Q: The target is PTS sugar transporter subunit IIB from Bacillaceae: MRNILLVCAAGMSTSLLVQKMEKEAASMGHEGKIWAVSVDEINAHIDSADIVLVGPQIRYKLPKLKELGNEKGIPVEMINPSDYGMMNARNILEASFKILDGKGA

The starting antibody Fv, numbered sequentially along each chain, is: VH: QVQLRESGPGLVKPSQTLSLTCTVSGDSISKGYYDWNWIRQRPGRGLEWIGYIDYKGNTLYNPSLRSRIAISLETAKNQLSLRLSSVSAADTAIYYCARTLHVDLDDGAYTAFDFWGQGTLVTVSS VL: DIQMTQSPSSLSASVGDRVTITCRASHNIGKELNWYQQKPGKAPKLLIYAASNLESGVPSRFSGSGSRTDFTLTISSLQPEDFAAYYCQQQPLGIATFGQGTRLEIK

The predicted pose of the binder on its target:
Amino acid sequence: MRNILLVCAAGMSTSLLVQKMEKEAASMGHEGKIWAVSVDEINAHIDSADIVLVGPQIRYKLPKLKELGNEKGIPVEMINPSDYGMMNARNILEASFKILDGKGA
Amino acid sequence: QVQLRESGPGLVKPSQTLSLTCTVSGDSISKGYYDWNWIRQRPGRGLEWIGYIDYKGNTLYNPSLRSRIAISLETAKNQLSLRLSSVSAADTAIYYCARTLHVDLDDGAYTAFDFWGQGTLVTVSS
Amino acid sequence: DIQMTQSPSSLSASVGDRVTITCRASHNIGKELNWYQQKPGKAPKLLIYAASNLESGVPSRFSGSGSRTDFTLTISSLQPEDFAAYYCQQQPLGIATFGQGTRLEIK
């Protein structure tokens, strides 16, 4: 089970990306929760995540978000801007699993 | 204080590459967490975002134009550039550069284009 | 791809009128919507960011409202300098999209 948390600029704006990621993850046989929160909600959700993916529009917050992730042993990575904007769910998932596979070894 | 100015040839022939430069003054393009955008406006039409480059050189392009776009930073001159390949009459437009503002509010982070250049007209004609 | 439908495409109004321009997003974009004014021969100018926040130096007769999918720009008492084109814009996934614009004309 691998839980993937997306952290975005605000609100519900990435719900379509989450839906595409859930559909693609199911086709890949992945089990786990995929959800998105705004950047101000991260503290309430990060403990439930195995990896945090950060939207490119808030990349200026990435250093502090990586500090939070390091303190909790949770990888925090920015989503490739092209994959995010094009909603390339498979690329985003594959990049996430590569990171988790390297950590979990 | 921050000012942007576009420059480049006003006339480009079909199938050639359109090349534009945006010169930024009053701030550094490699300092801070700004995105630097190209936006165009075809005659009698609305605004069309072309793409951005950020301070680290990461790019994002409009999917309808992506195969023809290259945006780059020239940090020594505090400039960004646009190359648009294989142009046609449909690429005739006023081209603007613009800065992305990042704003933290109580409920999240938000963006907008806060500074724009005056625009430069590029005509694609035989 | 998130589409923006802006209406009306054009509008005639008199000085002193209350004017309303709307944008609809094809998906929930929260409050991630901006409004711009463009006068003839000029670059666009930011009016409102995050749906309702007035940019510095913009007159208080301009206001914005809405969230999720439906957004409104209001000019409470139209002035001669307000005759311009108006555009909404969103960028929640990084790719920016503008509404097609509304041309506000004097009548």

A: Every structure and binding effect discussed here is computed rather than measured.

Q: Heavy-chain Leu60 rests on target Pro81 and Ser82, and light-chain Leu93 on target Tyr84 and Met87. Would heavy-chain L60T with light-chain L93F strengthen the predicted grip?

A: No, the predicted grip is far weaker, and no reliable binding arrangement emerges. Either replacement could be responsible, and neither is kept.

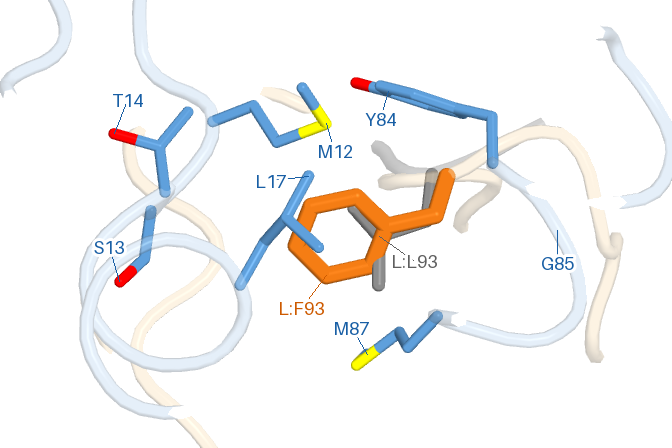
Light-chain L93F near target Tyr84 and Met87, with the old side chain gray, the new one orange and target residues blue. Each close-up shows one of several predicted models, with close polar atoms joined by dashes; a bond that most other predictions lack is treated as absent in the text.

Q: Heavy-chain Asp104 lies against target Tyr60, hydrogen-bonds to it and forms a salt bridge with target Lys61. Heavy-chain Asp106 grazes target Asp40. Do D104G and D106L together leave the target more firmly bound in the model?

A: No, far less firmly, and the modelled complex is uncertain. Glycine cannot make the side-chain bonds of Asp104, a plausible cost, though D106L may also contribute.

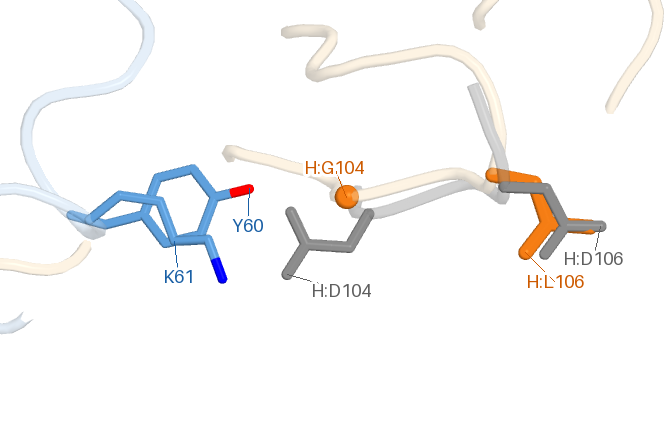
Heavy-chain D104G and D106L with target Tyr60 and Lys61.

Q: Light-chain Gly94, in CDR-L3, only brushes target Gln57. True or false: the G94P variant is predicted to outperform the parent sequence.

A: False, it is predicted to underperform badly, with no dependable placement on the target. The loop may need a backbone shape that glycine allows and proline forbids.

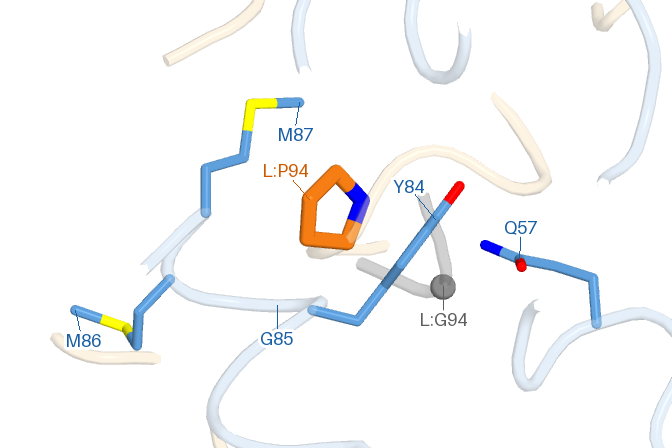
Light-chain G94P with target Gln57, Tyr84 and Gly85.

Q: Heavy-chain Tyr110, in CDR-H3, sits against target Ala10. Would Y110F tighten the modelled hold?

A: No, the modelled hold is much weaker. Only a hydroxyl is removed, which suggests that it matters, but the complex is too uncertain to show why.

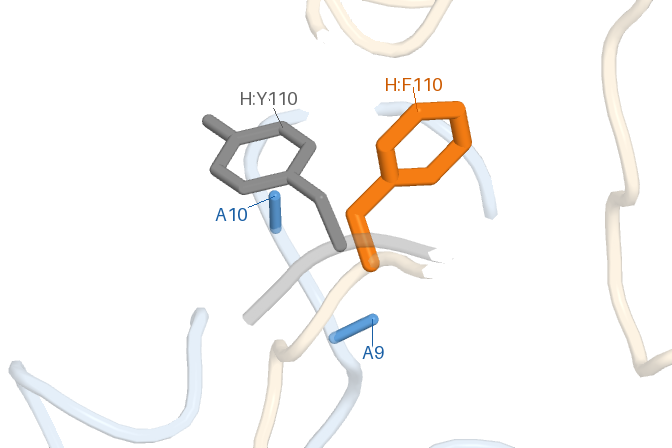
Heavy-chain Y110F, overlaid on the earlier design's pose, beside target Ala9 and Ala10.

Q: Light-chain Ile95 covers target Gly85. I'm curious whether I95H is expected to bind more firmly.

A: No, it is expected to bind far less firmly, and its contacts cannot be assigned with confidence. A polar ring may fit the surface at that glycine less well than an aliphatic side chain.

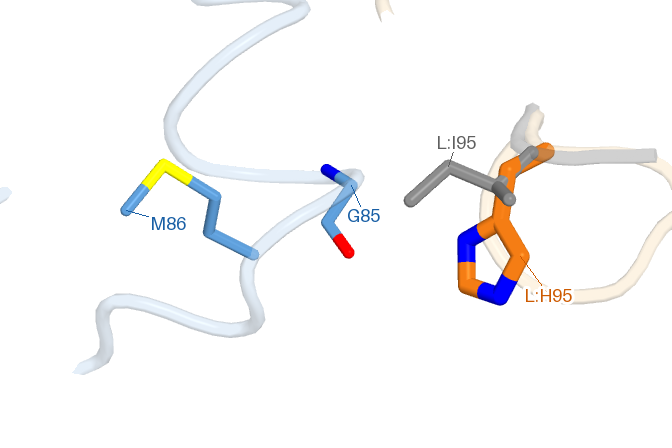
Light-chain I95H with target Gly85 and Met86.

Q: Heavy-chain Ala109, in CDR-H3, shares a backbone-to-backbone hydrogen bond with target Ala9. True or false: A109V would beat the parent sequence in predicted binding.

A: True, predicted binding improves, and A109V joins the parent sequence. Valine keeps the hydrogen bond and nestles against target Ala9, Ile58 and Tyr60. Its extra methyl groups probably fill a hydrophobic space, outweighing the loss of packing between heavy-chain Asp104 and target Tyr60.

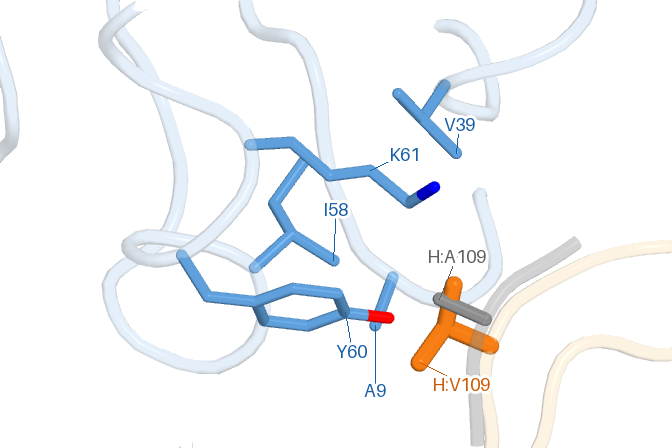
Heavy-chain A109V among target Ala9, Ile58 and Tyr60.

Q: In CDR-H2, heavy-chain Asp54 lies against target Arg59 and forms a salt bridge with it, while heavy-chain Asn58 hardly reaches it. Would D54N with N58E strengthen the computed grip?

A: No, computed binding stays roughly where it was, so the pair is not kept. Asn54 only skims the arginine, while Glu58 forms a salt bridge to it and meets target Pro81. The arginine loses its bridge to heavy-chain Asp35 and its packing with heavy-chain Tyr52, and the like-charged heavy-chain Lys56 comes against it. Gains and losses seem to cancel.

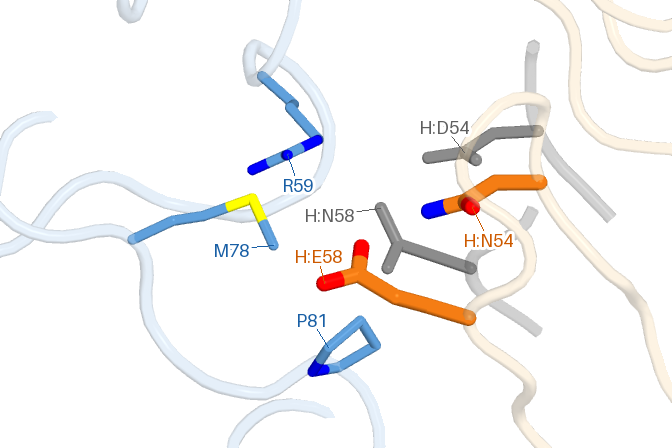
Heavy-chain D54N and N58E with target Arg59, Met78 and Pro81.

Q: Heavy-chain Leu60 leans on target Pro81 and Ser82. Does L60T alone leave the target more firmly bound in the prediction?

A: No, predicted binding is less firm. Threonine scarcely reaches either residue, and heavy-chain Tyr52 loses its packing with target Arg59. The shorter, more polar side chain probably covers this patch poorly.

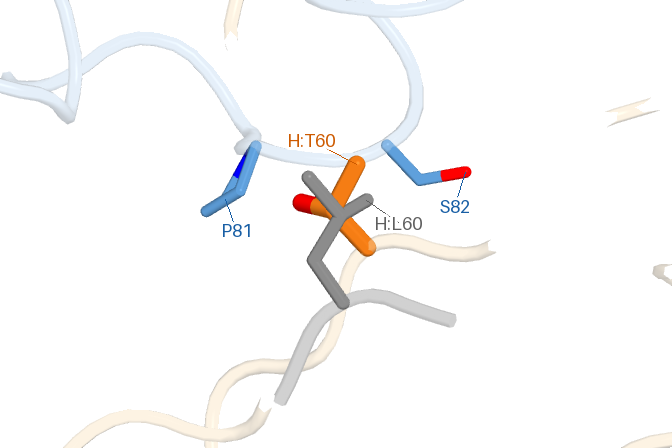
Heavy-chain L60T beside target Pro81 and Ser82.

Q: Heavy-chain Tyr110 rests on target Ala10, and heavy-chain Thr111 grazes target Gln57. True or false: Y110R with T111I is predicted to outperform the parent sequence.

A: False, it is predicted to underperform. Ile111 settles against target Gln57, but Arg110 makes only marginal contact with target Ala10. Losing the tyrosine may cost more than isoleucine adds, though the two effects are not separated.

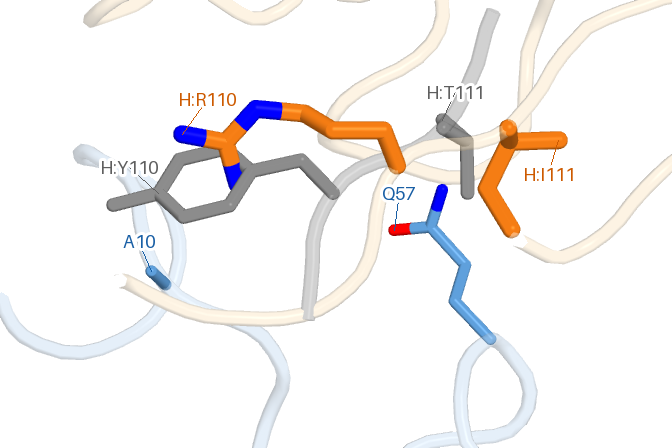
Heavy-chain Y110R and T111I with target Ala10 and Gln57.

Q: Heavy-chain Tyr33 lies against target Tyr60, and heavy-chain Tyr110 against target Ala10. Would Y33F with Y110L strengthen the modelled grip?

A: No, it greatly weakens the modelled grip, leaving no trustworthy complex. Every variant lacking Tyr110 has fared worse, which casts suspicion on Y110L without clearing Y33F.

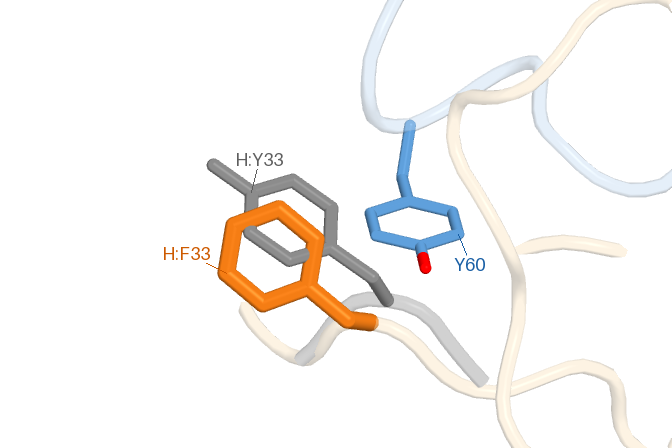
Heavy-chain Y33F, overlaid on the earlier design's pose, beside target Tyr60.

Q: Heavy-chain Asp54 presses on target Arg59 and pairs with its charge. Heavy-chain Val109 sits among target Ala9, Ile58 and Tyr60, with a backbone bond to the alanine. Do D54Y and V109L give firmer computed binding?

A: No, computed binding is less firm. Tyr54 still lies against the arginine but cannot form the salt bridge. Leu109 keeps valine's contacts and reaches target Lys61, while heavy-chain Asp104 loses its hydrogen bond to target Tyr60 and heavy-chain Tyr52 its packing with target Arg59. The missing charge, crowding by leucine, or both could be responsible.

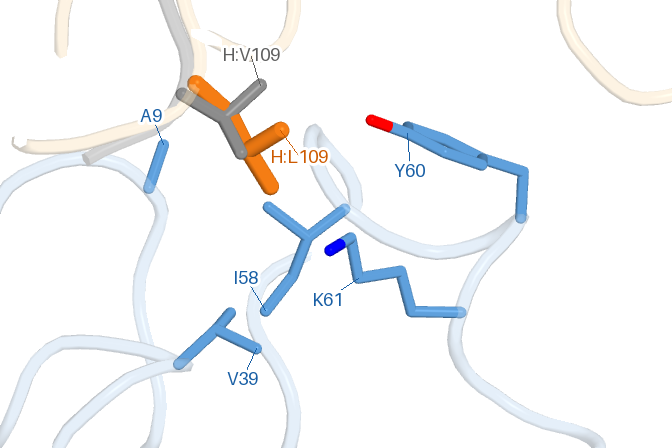
Heavy-chain V109L among target Ala9, Ile58, Tyr60 and Lys61.

Q: Heavy-chain Leu60 still covers target Pro81 and Ser82. True or false: the L60I variant is expected to outperform the parent sequence.

A: False, it is expected to fall far short, and there are no reliable contacts to explain it. Isoleucine and threonine both branch next to the backbone, so leucine's shape may matter beyond its hydrophobicity.

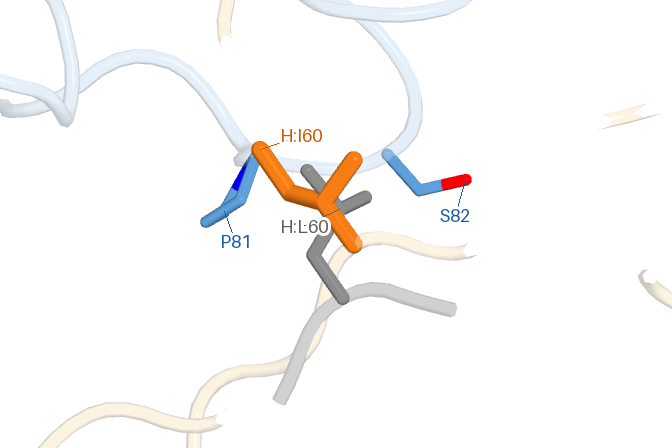
Heavy-chain L60I beside target Pro81 and Ser82.

Q: Heavy-chain His102, in CDR-H3, hydrogen-bonds to the backbone of target Gln57 and leans on target Tyr60. Would H102I strengthen the predicted grip?

A: No, predicted binding stays about level, and the parent sequence stands. Isoleucine keeps the tyrosine contact but gives up the hydrogen bond. Target Arg59 gains a backbone hydrogen bond from heavy-chain Tyr33 and loses packing with heavy-chain Tyr52 and Asp54, while heavy-chain Asn58 and Leu60 meet target Pro81 and Gly85, respectively. These shifts may offset the missing bond.

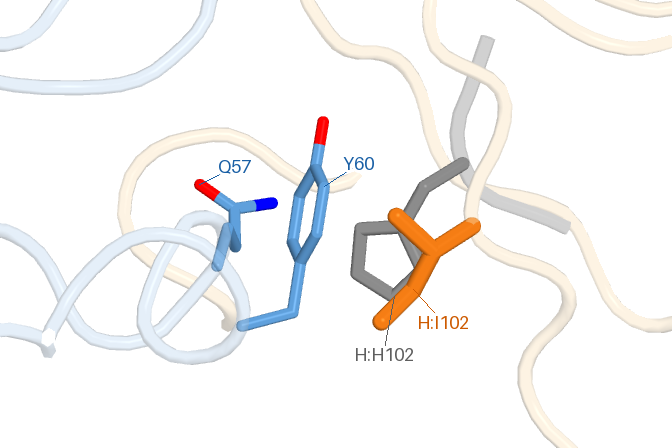
Heavy-chain H102I with target Gln57 and Tyr60.

Q: Light-chain Glu32, in CDR-L1, rests on target Ala10 and hydrogen-bonds to target Ser13. I wonder whether E32V leaves the target more firmly bound in the model.

A: No, the modelled hold is about as firm, and E32V is not kept. Valine only brushes the alanine and loses the hydrogen bond. Heavy-chain Tyr55 takes over from heavy-chain Tyr52 against target Arg59, and heavy-chain Leu60 slips off target Pro81. The bond to the serine seems dispensable.

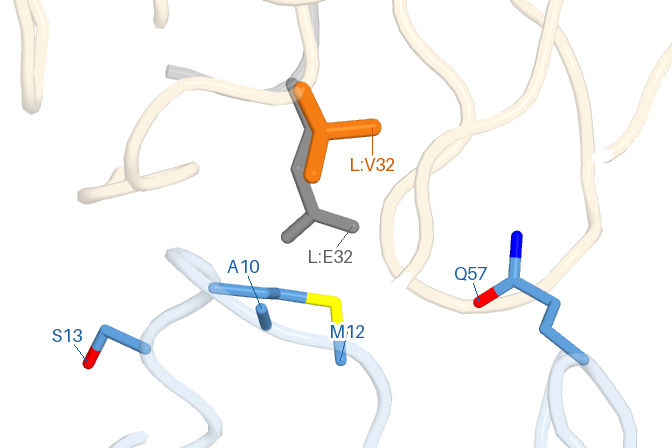
Light-chain E32V near target Ala10, Met12 and Ser13.

Q: Heavy-chain Gly32, in CDR-H1, has no consistent contact with the target, and heavy-chain Tyr55, in CDR-H2, grazes target Tyr60. True or false: G32D with Y55N is predicted to outperform the parent sequence.

A: True, it is predicted to bind better, and both replacements are carried forward. Asp32 lies against target Tyr60 and hydrogen-bonds through its backbone to target Arg59. That arginine also gains hydrogen bonds with Asn55 and the backbone of heavy-chain Tyr34, while losing its packing with heavy-chain Tyr52. Heavy-chain Asn58 meets target Pro81 as heavy-chain Leu60 trades that proline for target Gly85. The richer polar network around the arginine is a likely reason, though neither replacement can be credited alone.

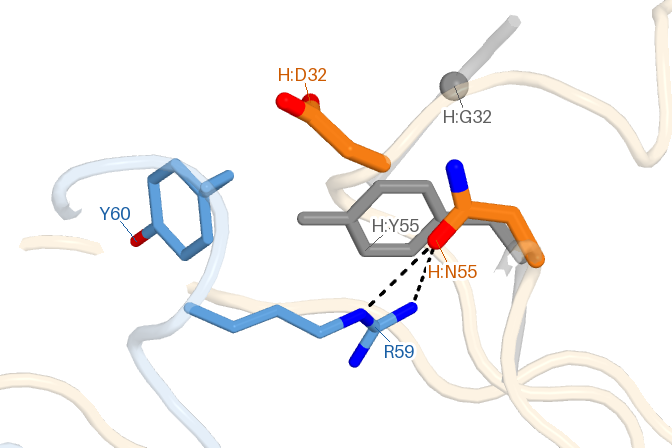
Heavy-chain G32D and Y55N with target Arg59 and Tyr60, the old binder overlaid on the new pose.

Q: Heavy-chain His102 now lies against target Gln57 and Tyr60 and hydrogen-bonds to the glutamine's backbone. Light-chain Pro92, in CDR-L3, just skims target Ser13. Would heavy-chain H102T with light-chain P92V strengthen the computed grip?

A: Yes, computed binding strengthens, and both are kept. Thr102 retains only the contact with target Tyr60, while heavy-chain Thr111 settles against target Gln57 and light-chain Val92 against target Ser13. The added packing may outweigh the lost hydrogen bond, but each replacement's share is unknown.

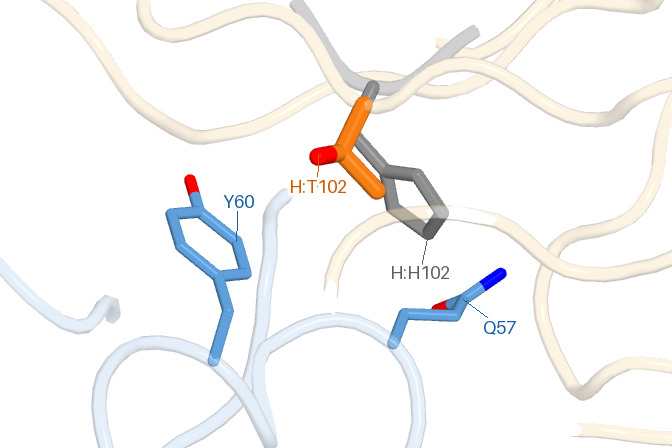
Heavy-chain H102T with target Gln57 and Tyr60.

Q: Which design comes out best overall?

A: The one carrying heavy-chain G32D, Y55N, H102T and A109V with light-chain P92V. It is predicted to bind far better than the start, with a confidently modelled interface. Its sequence is: VH: QVQLRESGPGLVKPSQTLSLTCTVSGDSISKDYYDWNWIRQRPGRGLEWIGYIDNKGNTLYNPSLRSRIAISLETAKNQLSLRLSSVSAADTAIYYCARTLTVDLDDGVYTAFDFWGQGTLVTVSS VL: DIQMTQSPSSLSASVGDRVTITCRASHNIGKELNWYQQKPGKAPKLLIYAASNLESGVPSRFSGSGSRTDFTLTISSLQPEDFAAYYCQQQVLGIATFGQGTRLEIK

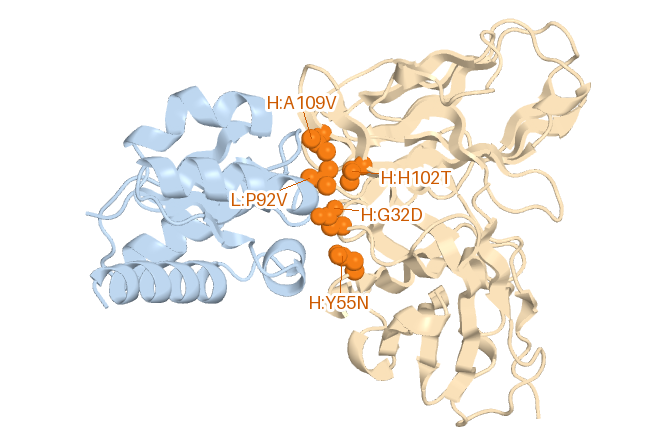
The whole final complex, with the target pale blue, the binder pale orange and the side chains that differ from the start as orange spheres.

Q: What does this target want from a binder?

A: The predictions favor acidic and hydrogen-bonding partners around target Arg59: heavy-chain Asp35, Asn55 and the backbones of Asp32 and Tyr34, with Asp54 packed alongside. Target Tyr60 is covered by heavy-chain Asp32, Tyr33 and Thr102, while heavy-chain Asp104 hydrogen-bonds to it and pairs with target Lys61. Beside target Ala9 and Ile58, a compact hydrophobic side chain, heavy-chain Val109, gives the one gain traceable to a single replacement.

They also favor tyrosine at heavy-chain 110 against target Ala10, and aliphatic side chains along the target stretch from Ser82 to Met87, namely heavy-chain Leu60 and light-chain Leu93 and Ile95. Light-chain Val92 adds packing at target Ser13. Heavy-chain 102 and light-chain 32 appear more forgiving.

The predictions argue against replacing heavy-chain Tyr110, even with phenylalanine, and against threonine or isoleucine at heavy-chain 60, proline at light-chain 94 and histidine at light-chain 95. Removing the acids near target Arg59 and Lys61 without supplying another also looks unfavorable, though that evidence comes only from paired replacements.